Student: A tyrosine near the N terminus sits in this site on ribosomal protein uL23 from Methanosarcina acetivorans. How should a nanobody fit around it?

The target is: MSSINYPFVTEKAMMLLDENKLQFIVDTRSNKKQILEDVEKMYGFKVKSVRTMTTMKGMKKAVLAFEEPEAAHEIATRIGLM

The starting nanobody is: QVQLVESGGGMVQPGGSLRLSCAASGFKGEPLLMSWVRRAPGKGPEWVSTITVENGETSYADSVKGRFTISRDNAKNTLYLQMNSLKPEDTALYYCTAVTYDYSSGKITFYTYWGQGTQVTVSS

Modelled complex:
């Protein structure tokens, strides 16, 4: 089972793609290492950093920054968000 | 085959209201989230609103907060956008989208379906 539940889609999340960052809702019991490994396995891009936080509805959100400069945009394109 | 069919667009005067509908069919399971995205003439896509299917959480672009309401009728598998206090800058082609799991590559990932859009025109 992946720690990644679904992409987090808001106005700010779509703007962050230009900063090479992508956001997901993740399993509340996951940690940053699991999230990093799962995203790298899913898409093949190296993750520079992961931040996690709680949403207003009590869900866990992860913000991933990537090492490769076009990675977030490429992933969003593969998913079909753009 | 998955289909998203938008309806309810039209011409209205500023201050008017419209309700958009998106009939969804052909999904093997429920989508993870559904969104409205709009494209104004000569512009790229602009995200408008999202609803998560499982828990009903909603979010809105700042430009539409307080005027637009996203909702979904789970029994009819239909997404709605109630648009009140419409402005000329709301003129656009409005698309329904749905994000699903995609298992086709041997890895779990996501795929987004798009409808063909319904036109909303706000002019005096």
């Amino acid at each position: 089972m992946s720690s990644i539940n679904y992409p987090f889609v808001t106005e700010k999340a779509m703007m962050l793609l230009d900063e090479n960052k992508l956001q997901f809702i993740v399993d509340t019991r996951s940690n940053k290492k699991q999230i990093l490994e799962d995203v790298e396995k899913m898409y093949g891009f190296k993750v520079k950093s992961v931040r996690t936080m709680t949403t207003m509805k009590g869900m866990k959100k992860a913000v991933l920054a990537f090492e490769e400069p076009e990675a977030a945009h490429e992933i969003a394109t593969r998913i079909g968000l753009m | 085959q998955v289909q998203l069919v938008e309806s309810g667009g039209g011409m209205v005067q500023p201050g008017g209201s419209l309700r958009l509908s998106c009939a969804a069919s052909g999904f093997k399971g429920e989508p993870l989230l559904m969104s409205w995205v709009r494209r104004a003439p000569g512009k790229g896509p602009e995200w408008v609103s999202t609803i998560t299917v499982e828990n009903g959480e909603t979010s809105y672009a700042d430009s539409v907060k307080g005027r637009f309401t996203i909702s979904r009728d789970n029994a009819k598998n239909t997404l709605y956008l109630q648009m009140n206090s419409l402005k000329p800058e709301d003129t656009a082609l409005y698309y329904c989208t749905a994000v699903t799991y995609d298992y086709s590559s041997g890895k779990i990932t996501f795929y987004t379906y798009w409808g063909q859009g319904t036109q909303v025109t706000v002019s005096s």

Tutor: That tyrosine is Y6, numbering each chain sequentially rather than by an antibody scheme. Every structure and effect here is computed, with nothing measured experimentally. Each candidate mutates the best binder so far, the baseline.

Student: What do T52->S and V99->A do?

Tutor: The binder's T52, in CDR2, rests against target Y6, and V99, in CDR3, against target P7. Predicted affinity falls sharply, and no reliable pose emerges. Both mutations trim side chains, so lost packing is a plausible cause.

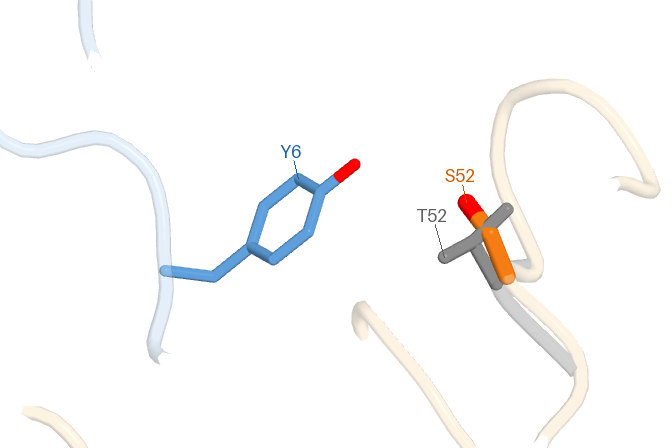
T52->S is overlaid on the earlier pose beside target Y6, with the old side chain gray, the new orange and the target blue. Each close-up shows one of several predicted models, with close polar atoms joined by dashes; the text goes by what most predictions agree on, which may be fewer bonds.

Student: How about T50->L with Y101->H?

Tutor: T50 in CDR2 grazes target V9, while Y101 in CDR3 hydrogen-bonds to the target's N5 backbone. The predicted effect is strongly negative, leaving the placement uncertain. Leucine may crowd the interface, or histidine may miss that bond.

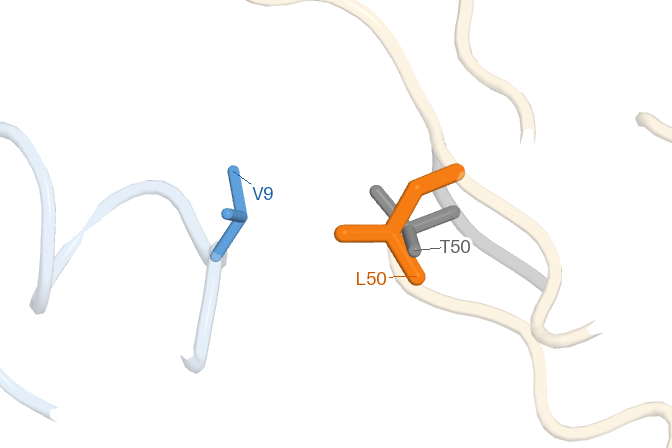
T50->L is shown beside target V9.

Student: And T112->A?

Tutor: This CDR3 threonine hydrogen-bonds to the target's I79 backbone and lies against G80. Predicted affinity increases greatly, making this the baseline. A112 contacts target I79, while binder V37 reaches target L81, T97 bonds to the target's G80 backbone, and Y101 settles against target N5. The smaller side chain probably lets the surfaces close together.

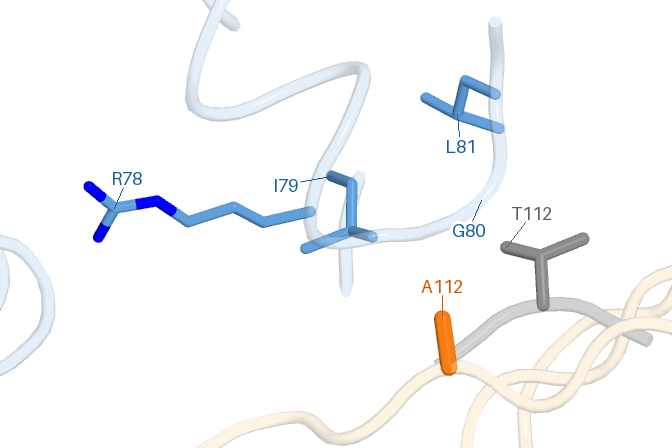
T112->A is shown with target R78, I79, G80 and L81.

Student: What happens with S35->R and F110->Y?

Tutor: S35 in CDR1 brushes target G80 and L81. F110 in CDR3 nestles among target I4, N5, Y6, P7, F24, M42 and I79. Predicted affinity decreases steeply, with no dependable pose. Either arginine's bulk or a hydroxyl in that largely hydrophobic pocket could be responsible.

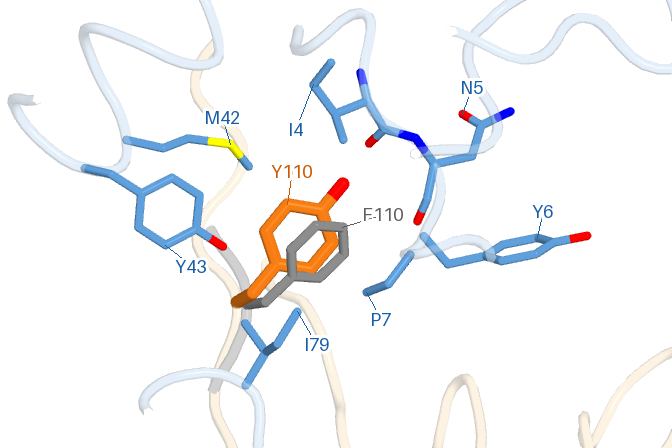
F110->Y is overlaid on the earlier pose among target I4, Y6, P7, M42 and I79.

Student: What about L32->P with K107->Y?

Tutor: L32 in CDR1 contacts target Y6, and K107 in CDR3 skims target K41. Predicted affinity is about unchanged, so the baseline stays. Y107 hydrogen-bonds to target D38 and lies against D38, K41 and M42, but P32 hardly reaches Y6. Gains and losses may cancel.

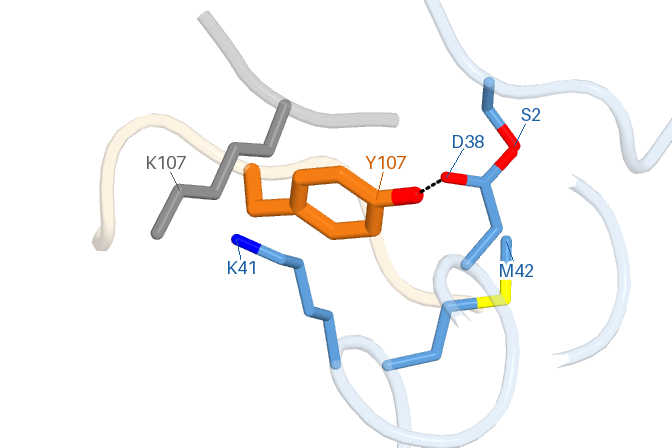
K107->Y is shown with target S2, D38, K41 and M42.

Student: And F110->Y alone?

Tutor: Phenylalanine occupies the pocket lined by target F24, M42 and I79. This one mutation has a large negative predicted effect, and no convincing pose remains. The pocket likely lacks room or a polar partner for the added hydroxyl.

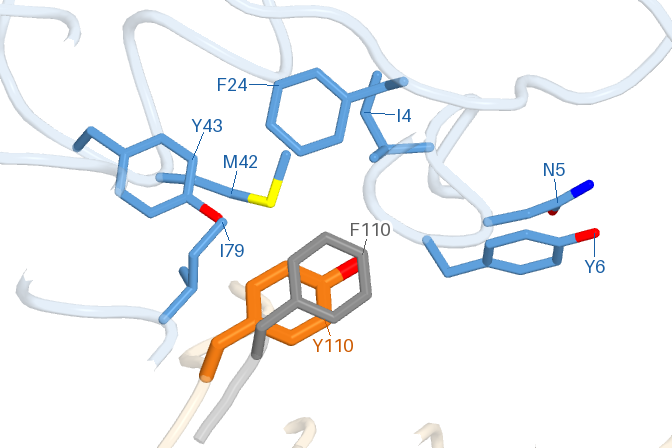
F110->Y is shown among target I4, Y6, F24, M42 and I79.

Student: What does S59->H do?

Tutor: S59 in CDR2 hydrogen-bonds to the target's V9 backbone and touches T10. Predicted affinity falls. Histidine contacts both residues but loses the bond, suggesting that serine's small hydroxyl is worth more than extra surface.

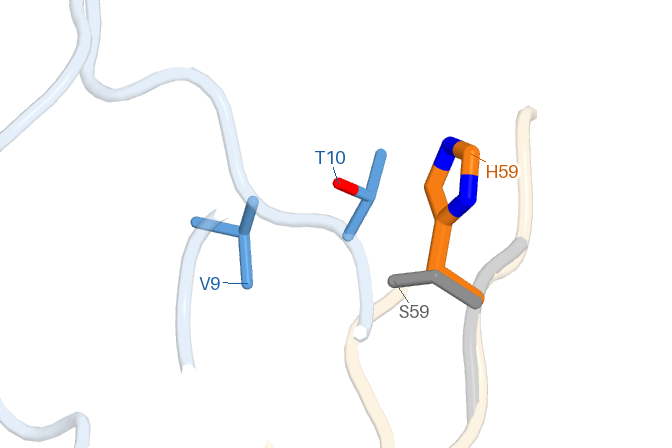
S59->H is shown with target V9 and T10.

Student: How does T52->Y fare?

Tutor: The threonine leans on target Y6. Predicted affinity holds roughly steady, and T52 stays. Tyrosine keeps that contact and bonds to the target backbone at P7 and V9, but binder L32 loses its packing against Y6, perhaps offsetting the gain.

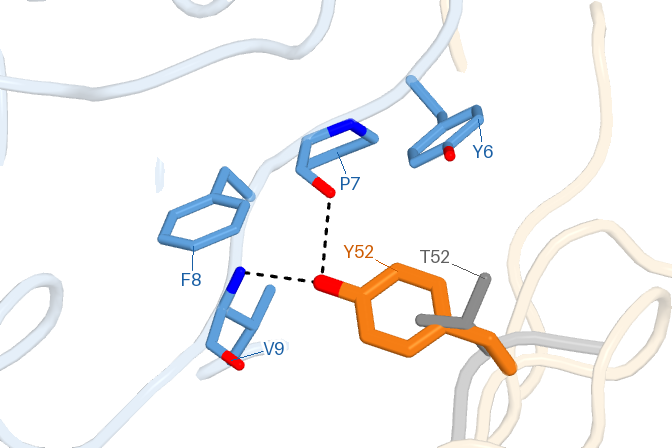
T52->Y is shown with target Y6, P7, F8 and V9.

Student: What about L33->I with E57->D?

Tutor: L33 in CDR1 touches target P7, and the binder's E57 in CDR2 forms a salt bridge with the target's K57. Predicted affinity rises, and both mutations join the baseline. I33 covers Y6 as well as P7, and D57 keeps the bridge. Binder E54 also meets Y6, and Y101 bonds to the target's I4 backbone. A closer fit around Y6 may explain it, though neither mutation is isolated.

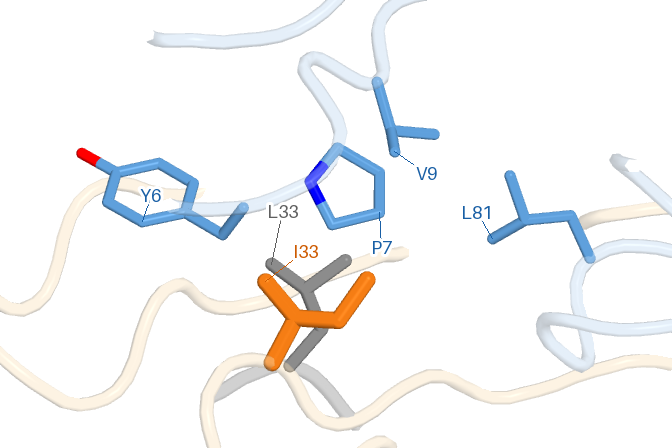
L33->I is shown with target Y6, P7, V9 and L81.

Student: And I33->V with T50->P?

Tutor: I33 spans target Y6 and P7, while T50 now rests on target V9. The predicted effect is about neutral, so neither is kept. Both new residues contact V9. The framework gains contacts with target E11 but loses others at T10, L81 and M82, apparently an even trade.

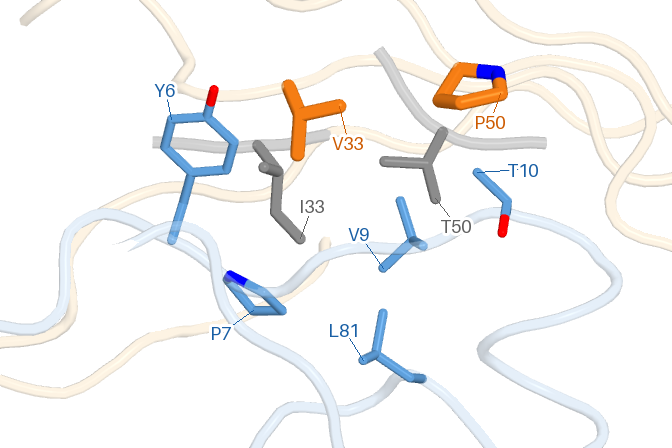
I33->V and T50->P are shown with target Y6, P7, V9, T10 and L81.

Student: What comes of E54->Q and A112->L?

Tutor: E54 in CDR2 touches and hydrogen-bonds to target Y6, and A112 sits against target I79. Predicted affinity falls a long way, with no trustworthy pose. Since shrinking position 112 helps, leucine is plausibly too bulky, although the glutamine could contribute.

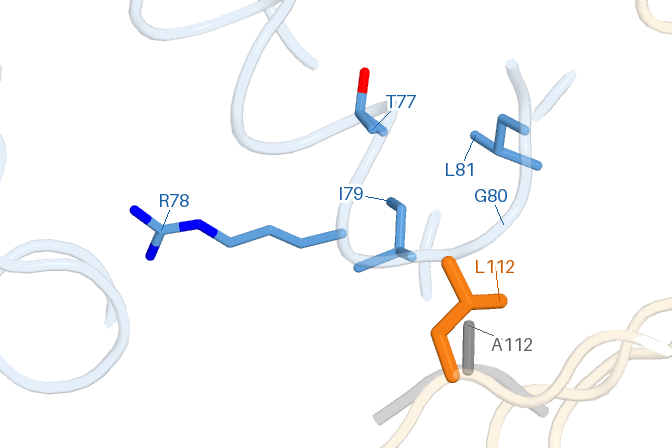
A112->L is overlaid on the earlier pose beside target residues T77 through L81.

Student: How about I33->V with S59->A?

Tutor: I33 contacts target Y6 and P7, and S59 bonds to the target's V9 backbone. The predicted effect is negative. V33 only grazes P7, and A59 touches target T10 but loses the bond. Those losses seem to outweigh a new salt bridge between binder K65 and target E11.

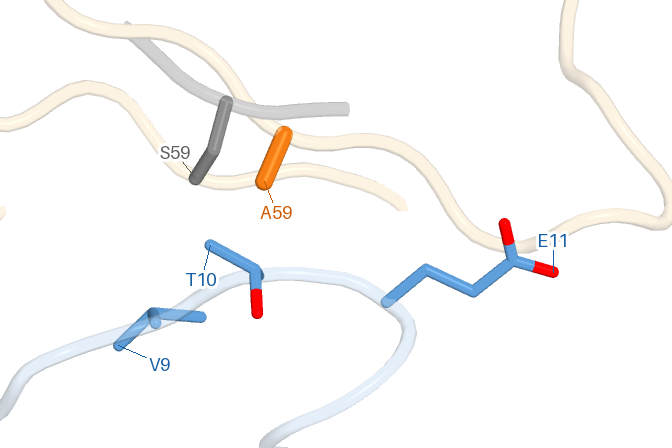
S59->A is shown with target V9, T10 and E11.

Student: What does S35->R do by itself?

Tutor: The serine makes only glancing contact with target G80 and L81. Predicted affinity decreases drastically, and the binder has no reliable placement. There is probably too little space here for a long, charged side chain.

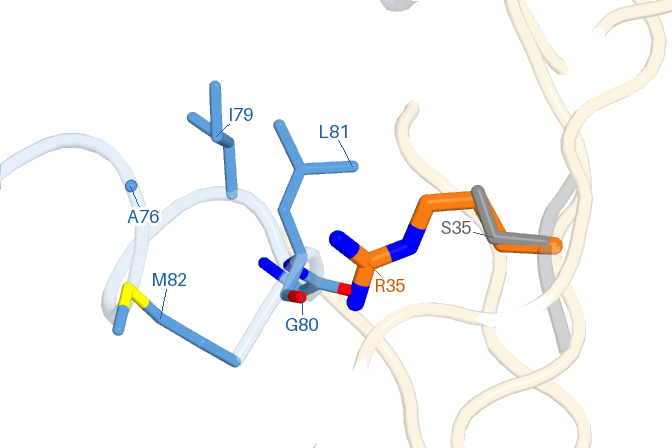
S35->R is overlaid on the earlier pose near target I79, G80, L81 and M82.

Student: And S35->M?

Tutor: This replaces the same serine beside target G80 and L81, and the predicted effect is again strongly negative. Methionine reaches target V9, but despite some gains elsewhere, binder I33, V37 and P45 lose target P7, L81 and M82, respectively. Even uncharged bulk appears to push the binder out of position.

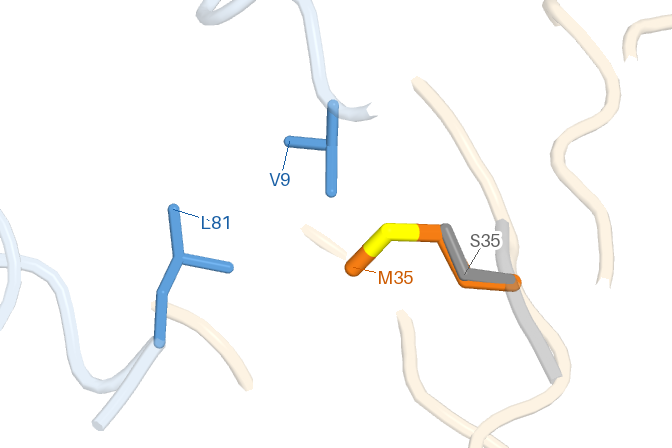
S35->M is shown near target V9 and L81, with the old binder overlaid on the new pose.

Student: What happens with K107->Y and I108->P?

Tutor: Both CDR3 residues touch the target lightly, K107 at K41 and M42, and I108 at S2 and M42. Predicted affinity increases, and the pair enters the baseline. Y107 again bonds to target D38 and lies along D38, K41 and M42, while P108 meets target S2. The ring likely suits this helix face, and proline may steady the loop, but their separate contributions are unknown.

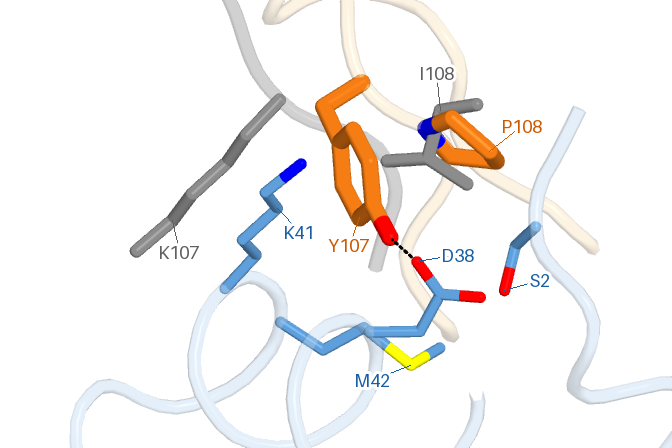
K107->Y and I108->P are shown with target S2, D38, K41 and M42.

Student: How do I33->E and F110->Y fare?

Tutor: I33 lies over target Y6 and P7, and F110 fills the neighboring pocket. Predicted affinity falls heavily, leaving no credible pose. The tyrosine is damaging enough alone to be a likely cause, so glutamate's share is unclear.

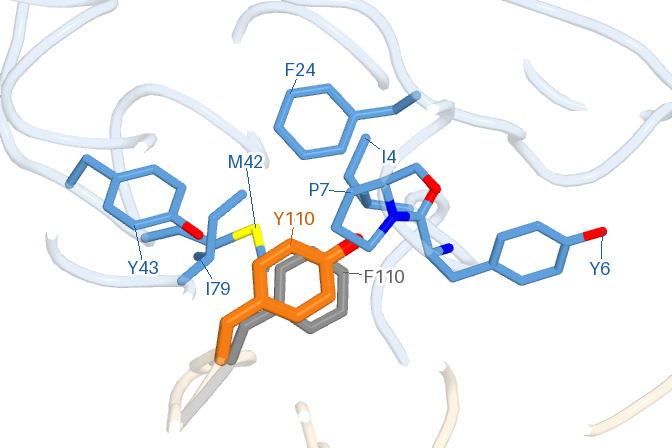
F110->Y is overlaid on the earlier pose among target Y6, P7, F24, M42 and I79.

Student: What about D57->E with Y111->R?

Tutor: Binder D57 pairs with target K57, while Y111 in CDR3 has no consistent target contact. Predicted affinity decreases. E57 touches K57 without the salt bridge, R111 scarcely reaches target I79, and binder E54 loses its hold on target Y6. Weaker CDR2 contacts may be the cost, though either mutation could cause that.

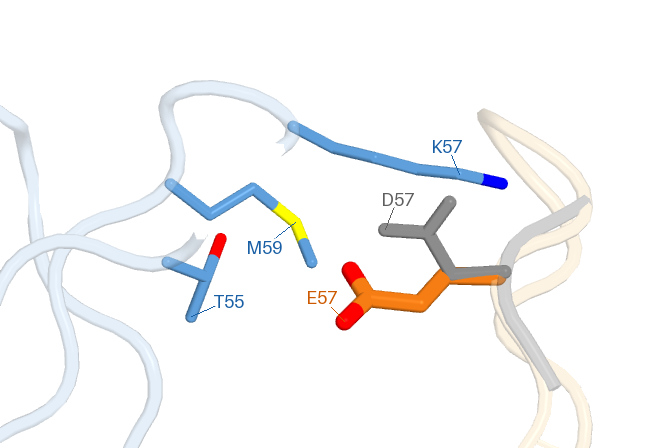
D57->E is shown near target T55, K57 and M59, with the old binder overlaid on the new pose.

Student: And I33->L with D57->E?

Tutor: I33 covers target Y6 and P7, and D57 bridges to target K57. Restoring these two starting residues has a negative predicted effect. E57 keeps the salt bridge this time, while L33 retains only P7. That points toward lost Y6 packing, without excluding a role for the acid's length.

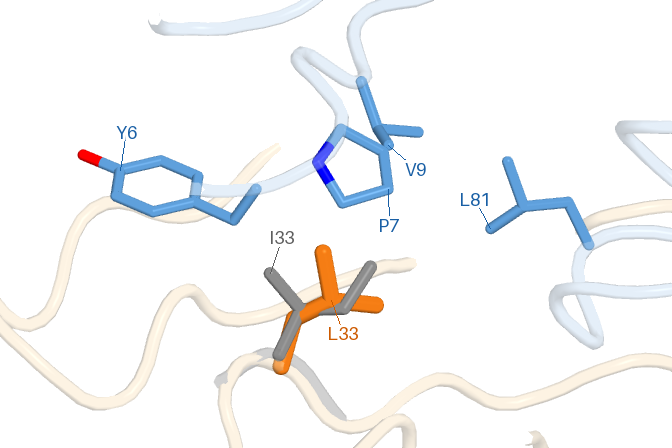
I33->L is shown with target Y6, P7, V9 and L81.

Student: Which design comes out best overall?

Tutor: The one carrying L33->I, E57->D, K107->Y, I108->P and T112->A. Its predicted affinity is far above that of the start, and its interface is modelled with confidence.

Its sequence is: QVQLVESGGGMVQPGGSLRLSCAASGFKGEPLIMSWVRRAPGKGPEWVSTITVENGDTSYADSVKGRFTISRDNAKNTLYLQMNSLKPEDTALYYCTAVTYDYSSGYPTFYAYWGQGTQVTVSS

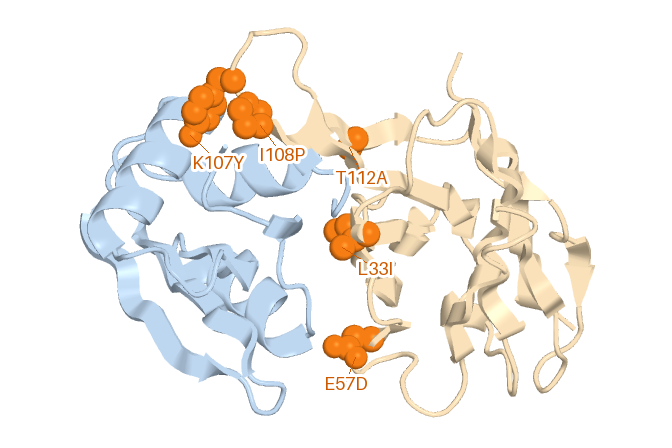
The whole final complex shows the target in pale blue and the binder in pale orange, with side chains that differ from the start as orange spheres.

Student: So what does this target want from a binder?

Tutor: The predictions favor phenylalanine at binder position 110 for the hydrophobic pocket, and small residues, A112 and S35, facing the target's I79 to L81 stretch. These seem to let framework V37, P45 and W114 reach the target's tail, while framework W47 covers target V9, T10, E11 and M14.

They also favor I33 against target Y6 and P7 together with D57 opposite target K57, serine at 59 to bond with the target backbone, and Y107 on the target's D38 to M42 helix face, paired with P108.

They argue against a hydroxyl on the ring at 110, bulk at 35 and probably 112, and losing the hydroxyl at 59. Extra contacts alone do not ensure higher predicted affinity, since a gain in one place often comes with a loss in another.